The target was a type II toxin-antitoxin system RelE/ParE family toxin from Bilophila.

Target sequence: MSADQYYKVNWLRLALRDMREIATYIAQDSPKAGKAVVERIWQEGQRLCSLADRGRPGRVPGTRELVLDGLPYFLAYRVKGRTVQILRVIHTSRQWPLQ

Starting binder: NKNPSGKVTKKDMREFFKDLKKFFKKKMEELAKMNKGLEEEGKKDELIREIDKKIYVKIKAIKEYMKELDELEEKELKKLQ

All structures and binding outcomes here were predicted by a computer model that scored the interface, and none was measured.

## Mutant 1: K26E/L69M

In the starting binder, K26 in helix 1 had no lasting contact with the target, while L69 in helix 4 lay against target R20. The mutant ranked higher and became the incumbent, the design on which further edits were made. E26 stayed off the interface and M69 kept the R20 contact, while binder L72 also reached R20 and binder A61 met target R13. Flexible methionine may have helped helix 4 settle against these arginines, but the two edits could not be separated.

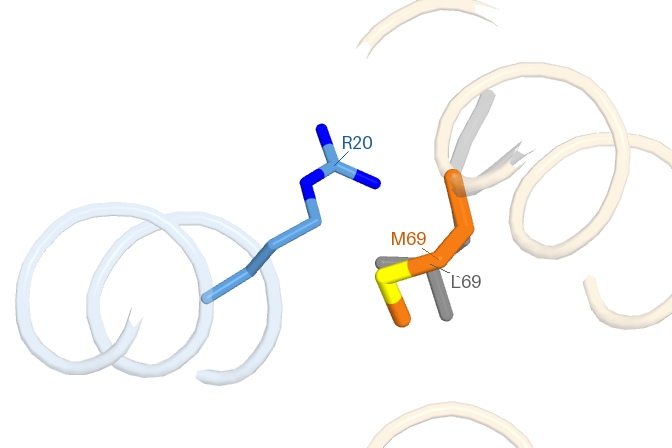
L69M beside target R20, with the old side chain gray, the new one orange and target residues blue. In every panel, a dashed line is a polar contact in that particular model; some don't hold up in repeat predictions, and the text doesn't count them.

## Mutant 2: F16N/V57A

Binder F16, in helix 1, covered target A23, T24, A27, P31 and G34, and the loop residue V57 touched target R13. Predicted binding was sharply reduced, and the model could not place the mutant reliably. A patch of such small residues offers room for a broad nonpolar ring, which asparagine would replace poorly, although shortening V57 may also have contributed.

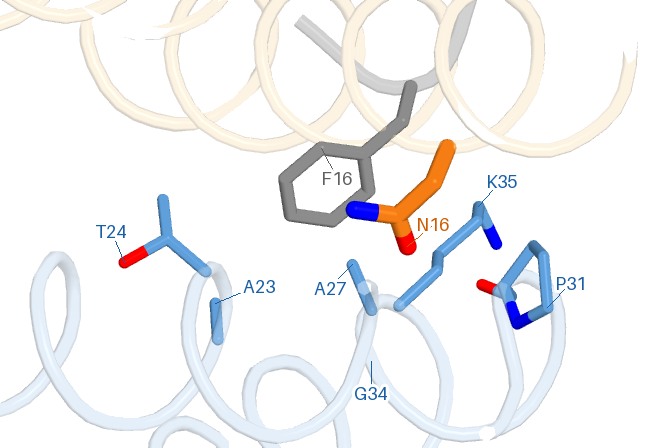
F16N with target A23, T24, A27, P31, G34 and K35.

## Mutant 3: I48L/D52Q

Neither I48 nor D52, both in binder helix 3, touched the incumbent's target consistently. The mutant was far inferior by the score. The new side chains made no stable contacts either, but binder I55 lost its hold on target L12 and R13, and binder L31 left target N10. The damage may have been indirect, through a shift of helix 3 and the following loop.

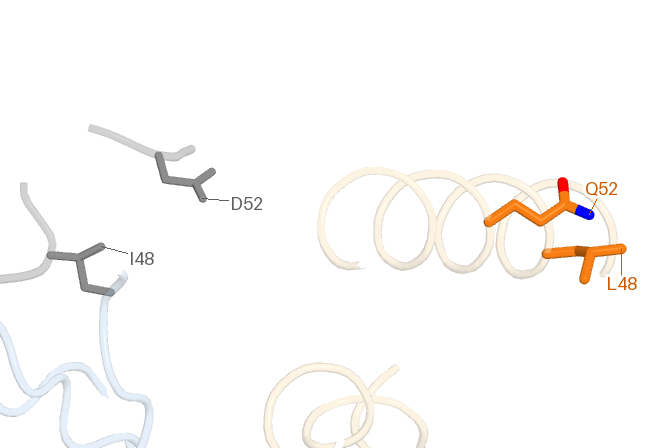
I48L/D52Q with the old binder laid onto the new pose, and no target residue near enough to draw.

## Mutant 4: V57T/E76Q

Binder V57 rested on target R13, and E76 in helix 4 touched target T24 and hydrogen-bonded to Q28. This pair ranked far lower. Q76 preserved both interactions, whereas T57 lost R13, and nearby binder Y56 and A61 lost target L12 and R13, respectively. That pattern pointed tentatively to the polar threonine disturbing the loop, though removal of the charge at 76 could not be excluded.

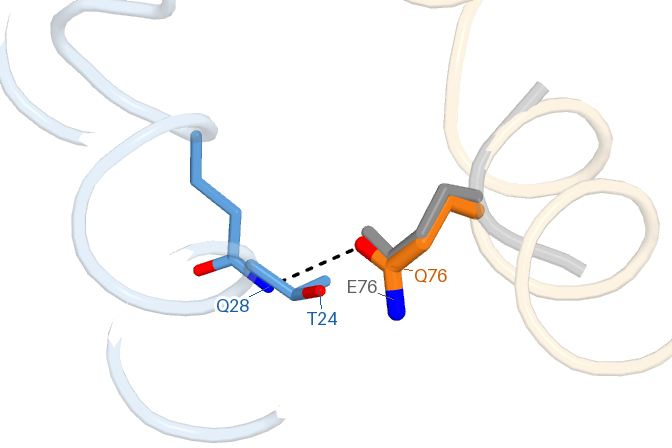
E76Q next to target T24 and Q28.

## Mutant 5: N3A/N35D

N3 lay in the binder's opening loop, clear of the target, while N35 in helix 1 hydrogen-bonded to target N10. The result was a large reduction in predicted binding. A3 remained uninvolved, and D35 only grazed N10. Asparagine can both donate and accept hydrogen bonds, whereas charged aspartate only accepts, so the loss of this pairing was the likelier cause.

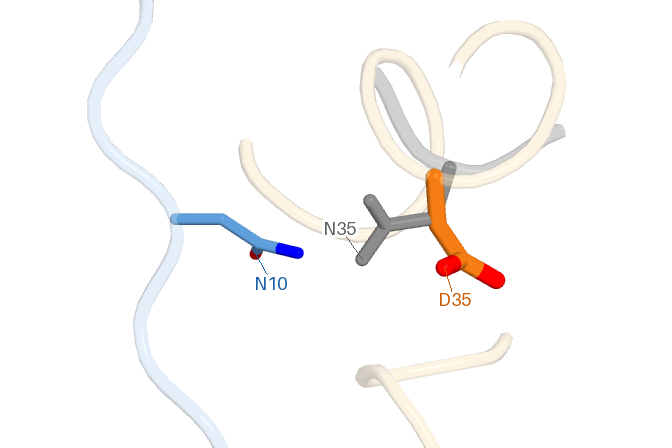
N35D beside target N10.

## Mutant 6: L31R/R49L

Binder L31, in helix 1, nestled against target N10, W11 and W42, and R49 in helix 3 had no regular partner on the target. By the score, the mutant was greatly inferior. R31 exchanged that packing for a hydrogen bond to the backbone of target V9, binder M34 lost target V9 and N10, and L49 gained nothing. A charged side chain probably suited the tryptophan surface poorly.

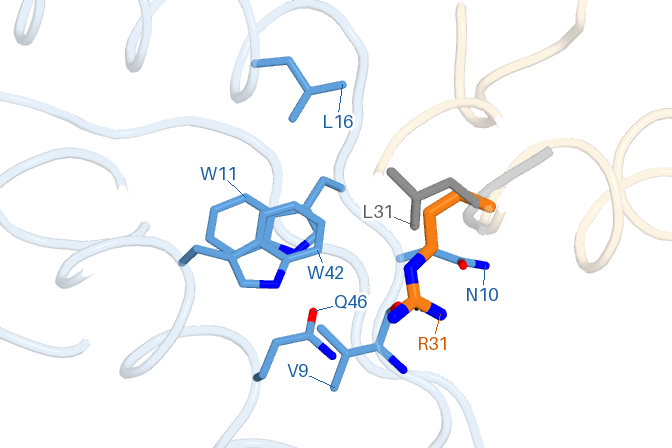
L31R among target V9, N10, W11, L16, W42 and Q46.

## Mutant 7: I55G/K58N

Both edits fell in the binder loop after helix 3. I55 touched target L12 and formed a backbone-to-backbone hydrogen bond with target R13, while K58 made no persistent contact. Predicted binding was improved, and this mutant became the incumbent.

G55 kept the backbone bond, and N58 stayed off the target. Binder I48 now reached target L12, binder L47 met target R78, and binder D45 formed a salt bridge with target K80, although binder L31 lost target W42. Glycine's small size and backbone freedom may have let helix 3 approach more closely, but K58N could have shared in the gain.

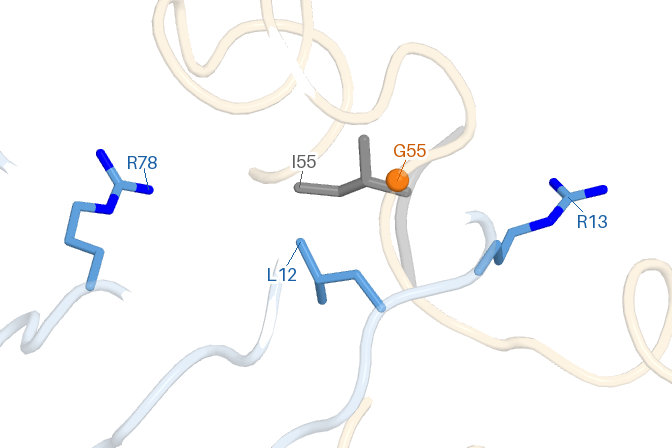
I55G near target L12, R13 and R78.

## Mutant 8: I51L/K54G

Binder I51, in helix 3, sat among target V60, L87, R88 and W96. The loop residue K54 hydrogen-bonded through its backbone to target R13 and lay against R13 and R17, despite sharing their positive charge. Predicted binding was essentially unchanged, so the incumbent stayed. L51 retained V60 and W96 and made a backbone hydrogen bond to R88, while G54 kept the bond to R13. Relief from repulsion may have balanced the lost packing.

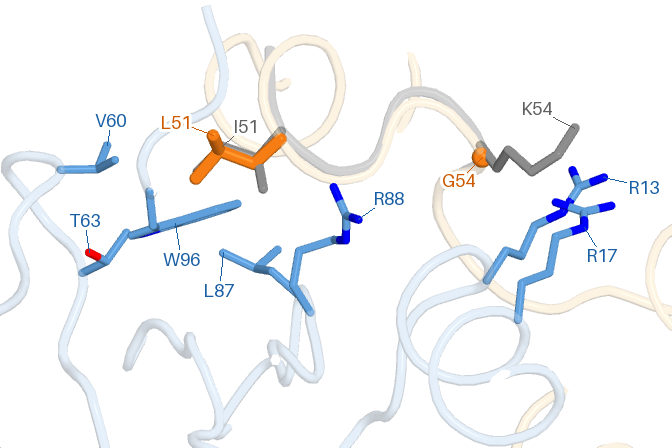
I51L/K54G with target R13, R17, V60, T63, L87, R88 and W96.

## Mutant 9: E30K/Y65F

E30 in binder helix 1 did not engage the target. Y65 in helix 4 lay on target L16 and R20 and hydrogen-bonded to the L16 backbone. The mutant ranked about level with the incumbent. K30 found no partner, and F65 lost the hydrogen bond but packed against target L16, R17 and R20. The ring seemed to matter more than its hydroxyl.

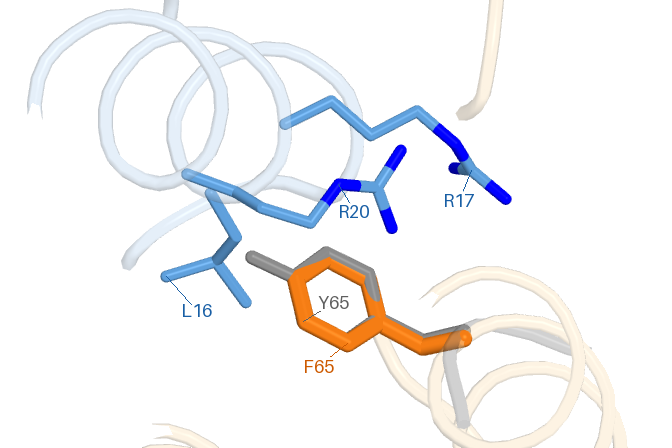
Y65F against target L16, R17 and R20.

## Mutant 10: D52N/Y65F

In this incumbent, binder D52 touched target L12 and L14 and hydrogen-bonded to the L14 backbone, while Y65 held target L16 and R20. The score barely distinguished the mutant from the incumbent. N52 kept the aspartate's contacts and added a bond to the backbone of target L87, and F65 packed as before. Hydrogen bonding at 52 apparently did not require a negative charge.

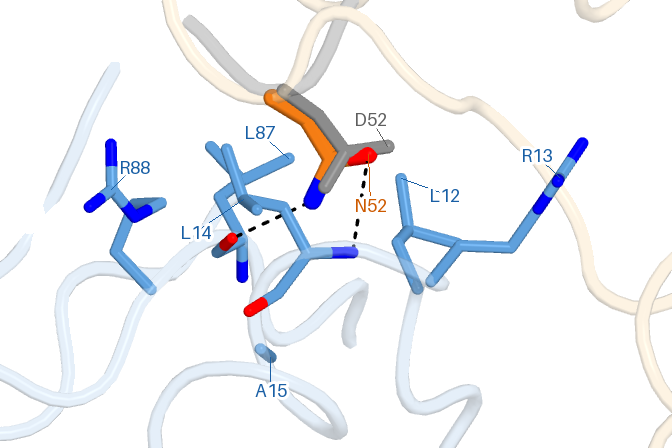
D52N among target L12, R13, L14, A15, L87 and R88.

## Mutant 11: R49K/K54G

Binder R49 had no settled target contact, whereas K54 lay alongside target R13 and R17. The ranking scarcely moved. K49 remained off the interface, and G54 preserved the backbone hydrogen bond to R13. Because that bond needs no side chain, it plausibly represented the useful part of position 54.

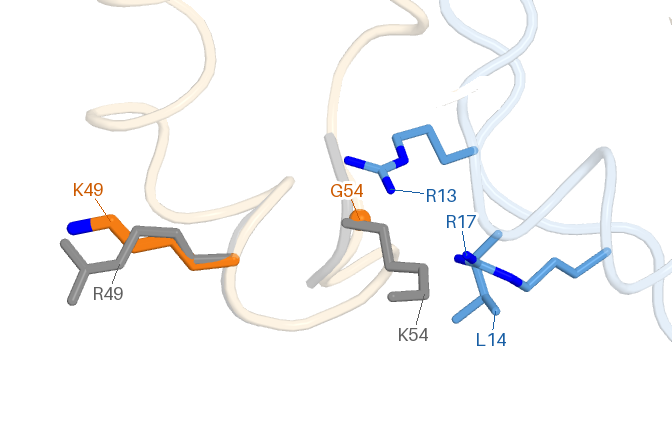
K54G/R49K with target R13, L14 and R17.

## Mutant 12: K54G/Y65F

These edits removed the binder lysine beside target R13 and R17 and the tyrosine hydroxyl bonded to the backbone of target L16. Together they left predicted binding about the same. G54 still bonded to R13, F65 covered target L16, R17 and R20, and binder F24 and E68 gained packing on R20. The extra packing may have offset what was removed.

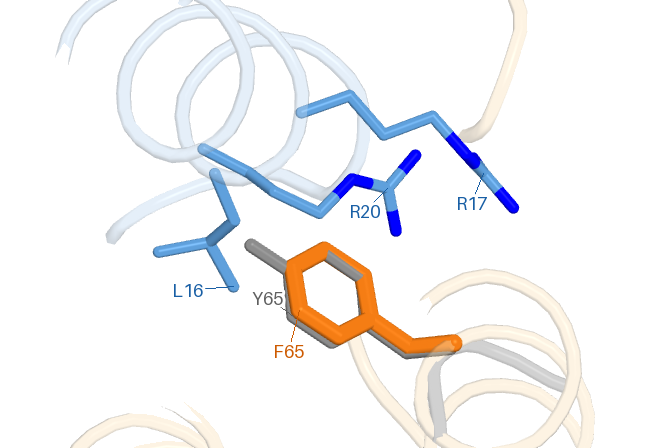
Y65F alongside target L16, R17 and R20.

## Mutant 13: L20V/K54R

Binder L20, in helix 1, touched target V38, and K54 bordered target R13 and R17. The mutant was neither superior nor inferior to any clear degree. The shorter V20 lost V38 and merely brushed target K35. R54 kept the backbone bond and added packing on target L14, though it remained near the positive R17. Since glycine, lysine and arginine all gave similar results, charge at 54 appeared to matter little.

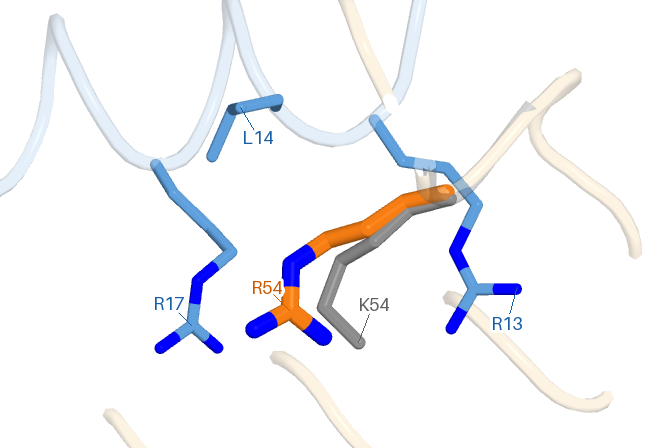
K54R near target R13, L14 and R17.

## Mutant 14: L31K/E76S

Binder L31 rested on target N10 and W11, while E76 touched target T24 and hydrogen-bonded to Q28. The mutant ranked far below the incumbent, and no dependable binding arrangement emerged. As with L31R, a positive side chain had replaced leucine beside a tryptophan, which suggested a need for nonpolar character at 31. Serine may also have been too short to reach Q28.

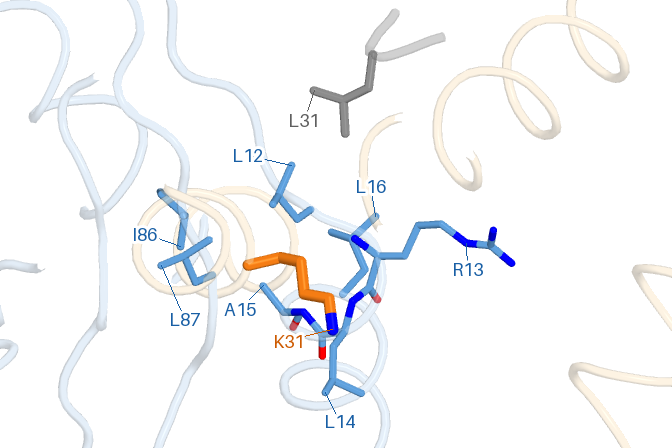
L31K laid onto the earlier design's pose, with target L12, R13, L14, A15, L16, I86 and L87.

## Mutant 15: Y65F/M69L

Both binder residues lay against target R20, with Y65 also engaging target L16, and M69L restored the starting residue. Predicted binding held roughly steady. F65 again spanned target L16, R17 and R20, and L69 retained R20. Either nonpolar side chain thus seemed adequate at 69 in this setting, which cautioned against crediting methionine alone for the gain in mutant 1.

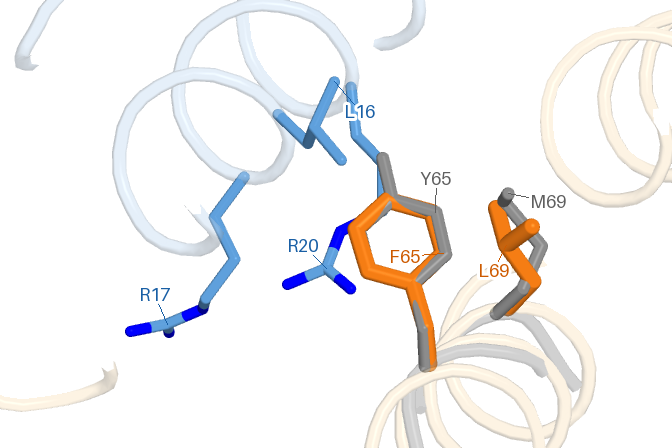
Y65F/M69L beside target L16, R17 and R20.

## Mutant 16: Y56D/E76L

The binder loop residue Y56 lay on target L12 and hydrogen-bonded to Q85, and E76 engaged target T24 and Q28. This mutant was inferior by the score. D56 gave up both tyrosine contacts for a hydrogen bond to target N10, while L76 hardly reached T24 or Q28. Aspartate lacked a ring to cover L12 and leucine could not hydrogen-bond to Q28, so either edit could have accounted for the decline.

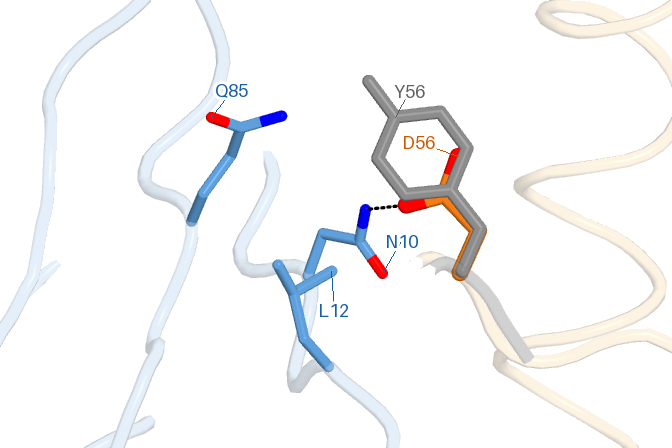
Y56D with target N10, L12 and Q85.

## Mutant 17: D45I/Y65E

Binder D45, in the loop before helix 3, formed salt bridges with target R78 and K80, and Y65 covered target L16 and R20. Predicted binding was greatly reduced. I45 lost its salt bridges, and helix 3 shed contacts with target L12, T63 and R88. E65 formed salt bridges with target R13, R17 and R20 but abandoned L16. The new charge pairs apparently could not compensate for losing the aspartate, the ring or both.

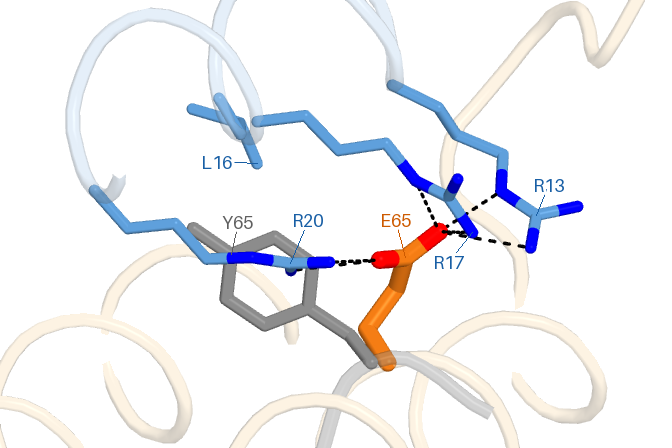
Y65E among target R13, L16, R17 and R20.

## Mutant 18: D19G/Y65H

Binder D19, in helix 1, formed a salt bridge with target K35, while Y65 packed against target L16 and R20. The mutant ranked about the same as the incumbent. G19 lost K35, but H65 maintained the tyrosine's packing and hydrogen-bonded to R20. The K35 salt bridge therefore seemed dispensable here, and a smaller, more polar ring appeared sufficient at 65.

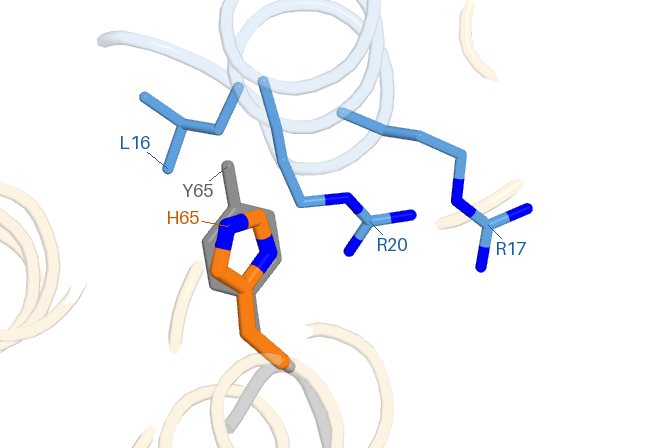
Y65H against target L16, R17 and R20.

## The final design and the target's preferences

The best design was mutant 7, which carried K26E/I55G/K58N/L69M. It ranked far higher than the starting binder, and its interface was predicted with confidence.

Final binder: NKNPSGKVTKKDMREFFKDLKKFFKEKMEELAKMNKGLEEEGKKDELIREIDKKGYVNIKAIKEYMKEMDELEEKELKKLQ

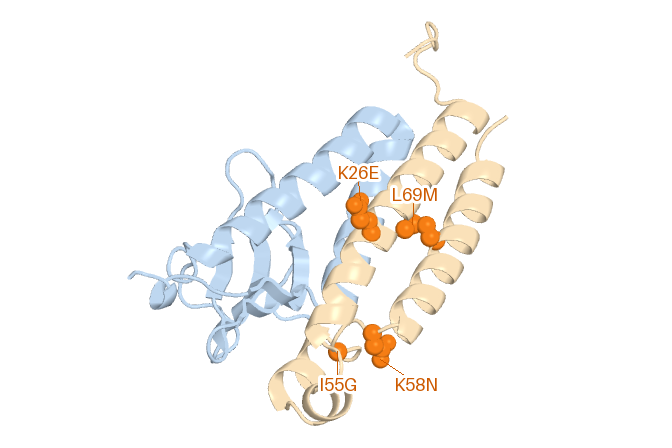
The final complex, with the target pale blue, the binder pale orange and side chains that differ from the start as orange spheres.

Because edits came in pairs, the lessons for individual positions remained inferences. Along binder helix 1, the predictions favored a large nonpolar ring at 16 over the target's A23–G34 patch, leucine at 31 beside target W11, and asparagine at 35 for target N10. Binder F23 and F24 added packing around target V38 but were never varied.

In the middle of the binder, the predictions favored aspartate at 45 facing target R78 and K80, isoleucine or leucine at 51 against target V60 and W96, and aspartate or asparagine at 52 for the target L14 backbone. They also favored keeping I48 and a loop with G55, Y56 and V57, in which positions 54 and 55 held target R13 through their backbones. Along helix 4, they favored an aromatic ring at 65 over target L16 and R20, methionine or leucine at 69, and, less certainly, glutamate at 76 for target Q28.

Changes to avoid, by these predictions, were positive charge at 31, small polar residues at 16, aspartate at 35 or 56, and a nonpolar residue at 45. Even beside the target's arginines, the predictions gave no support for trading ring packing for extra salt bridges.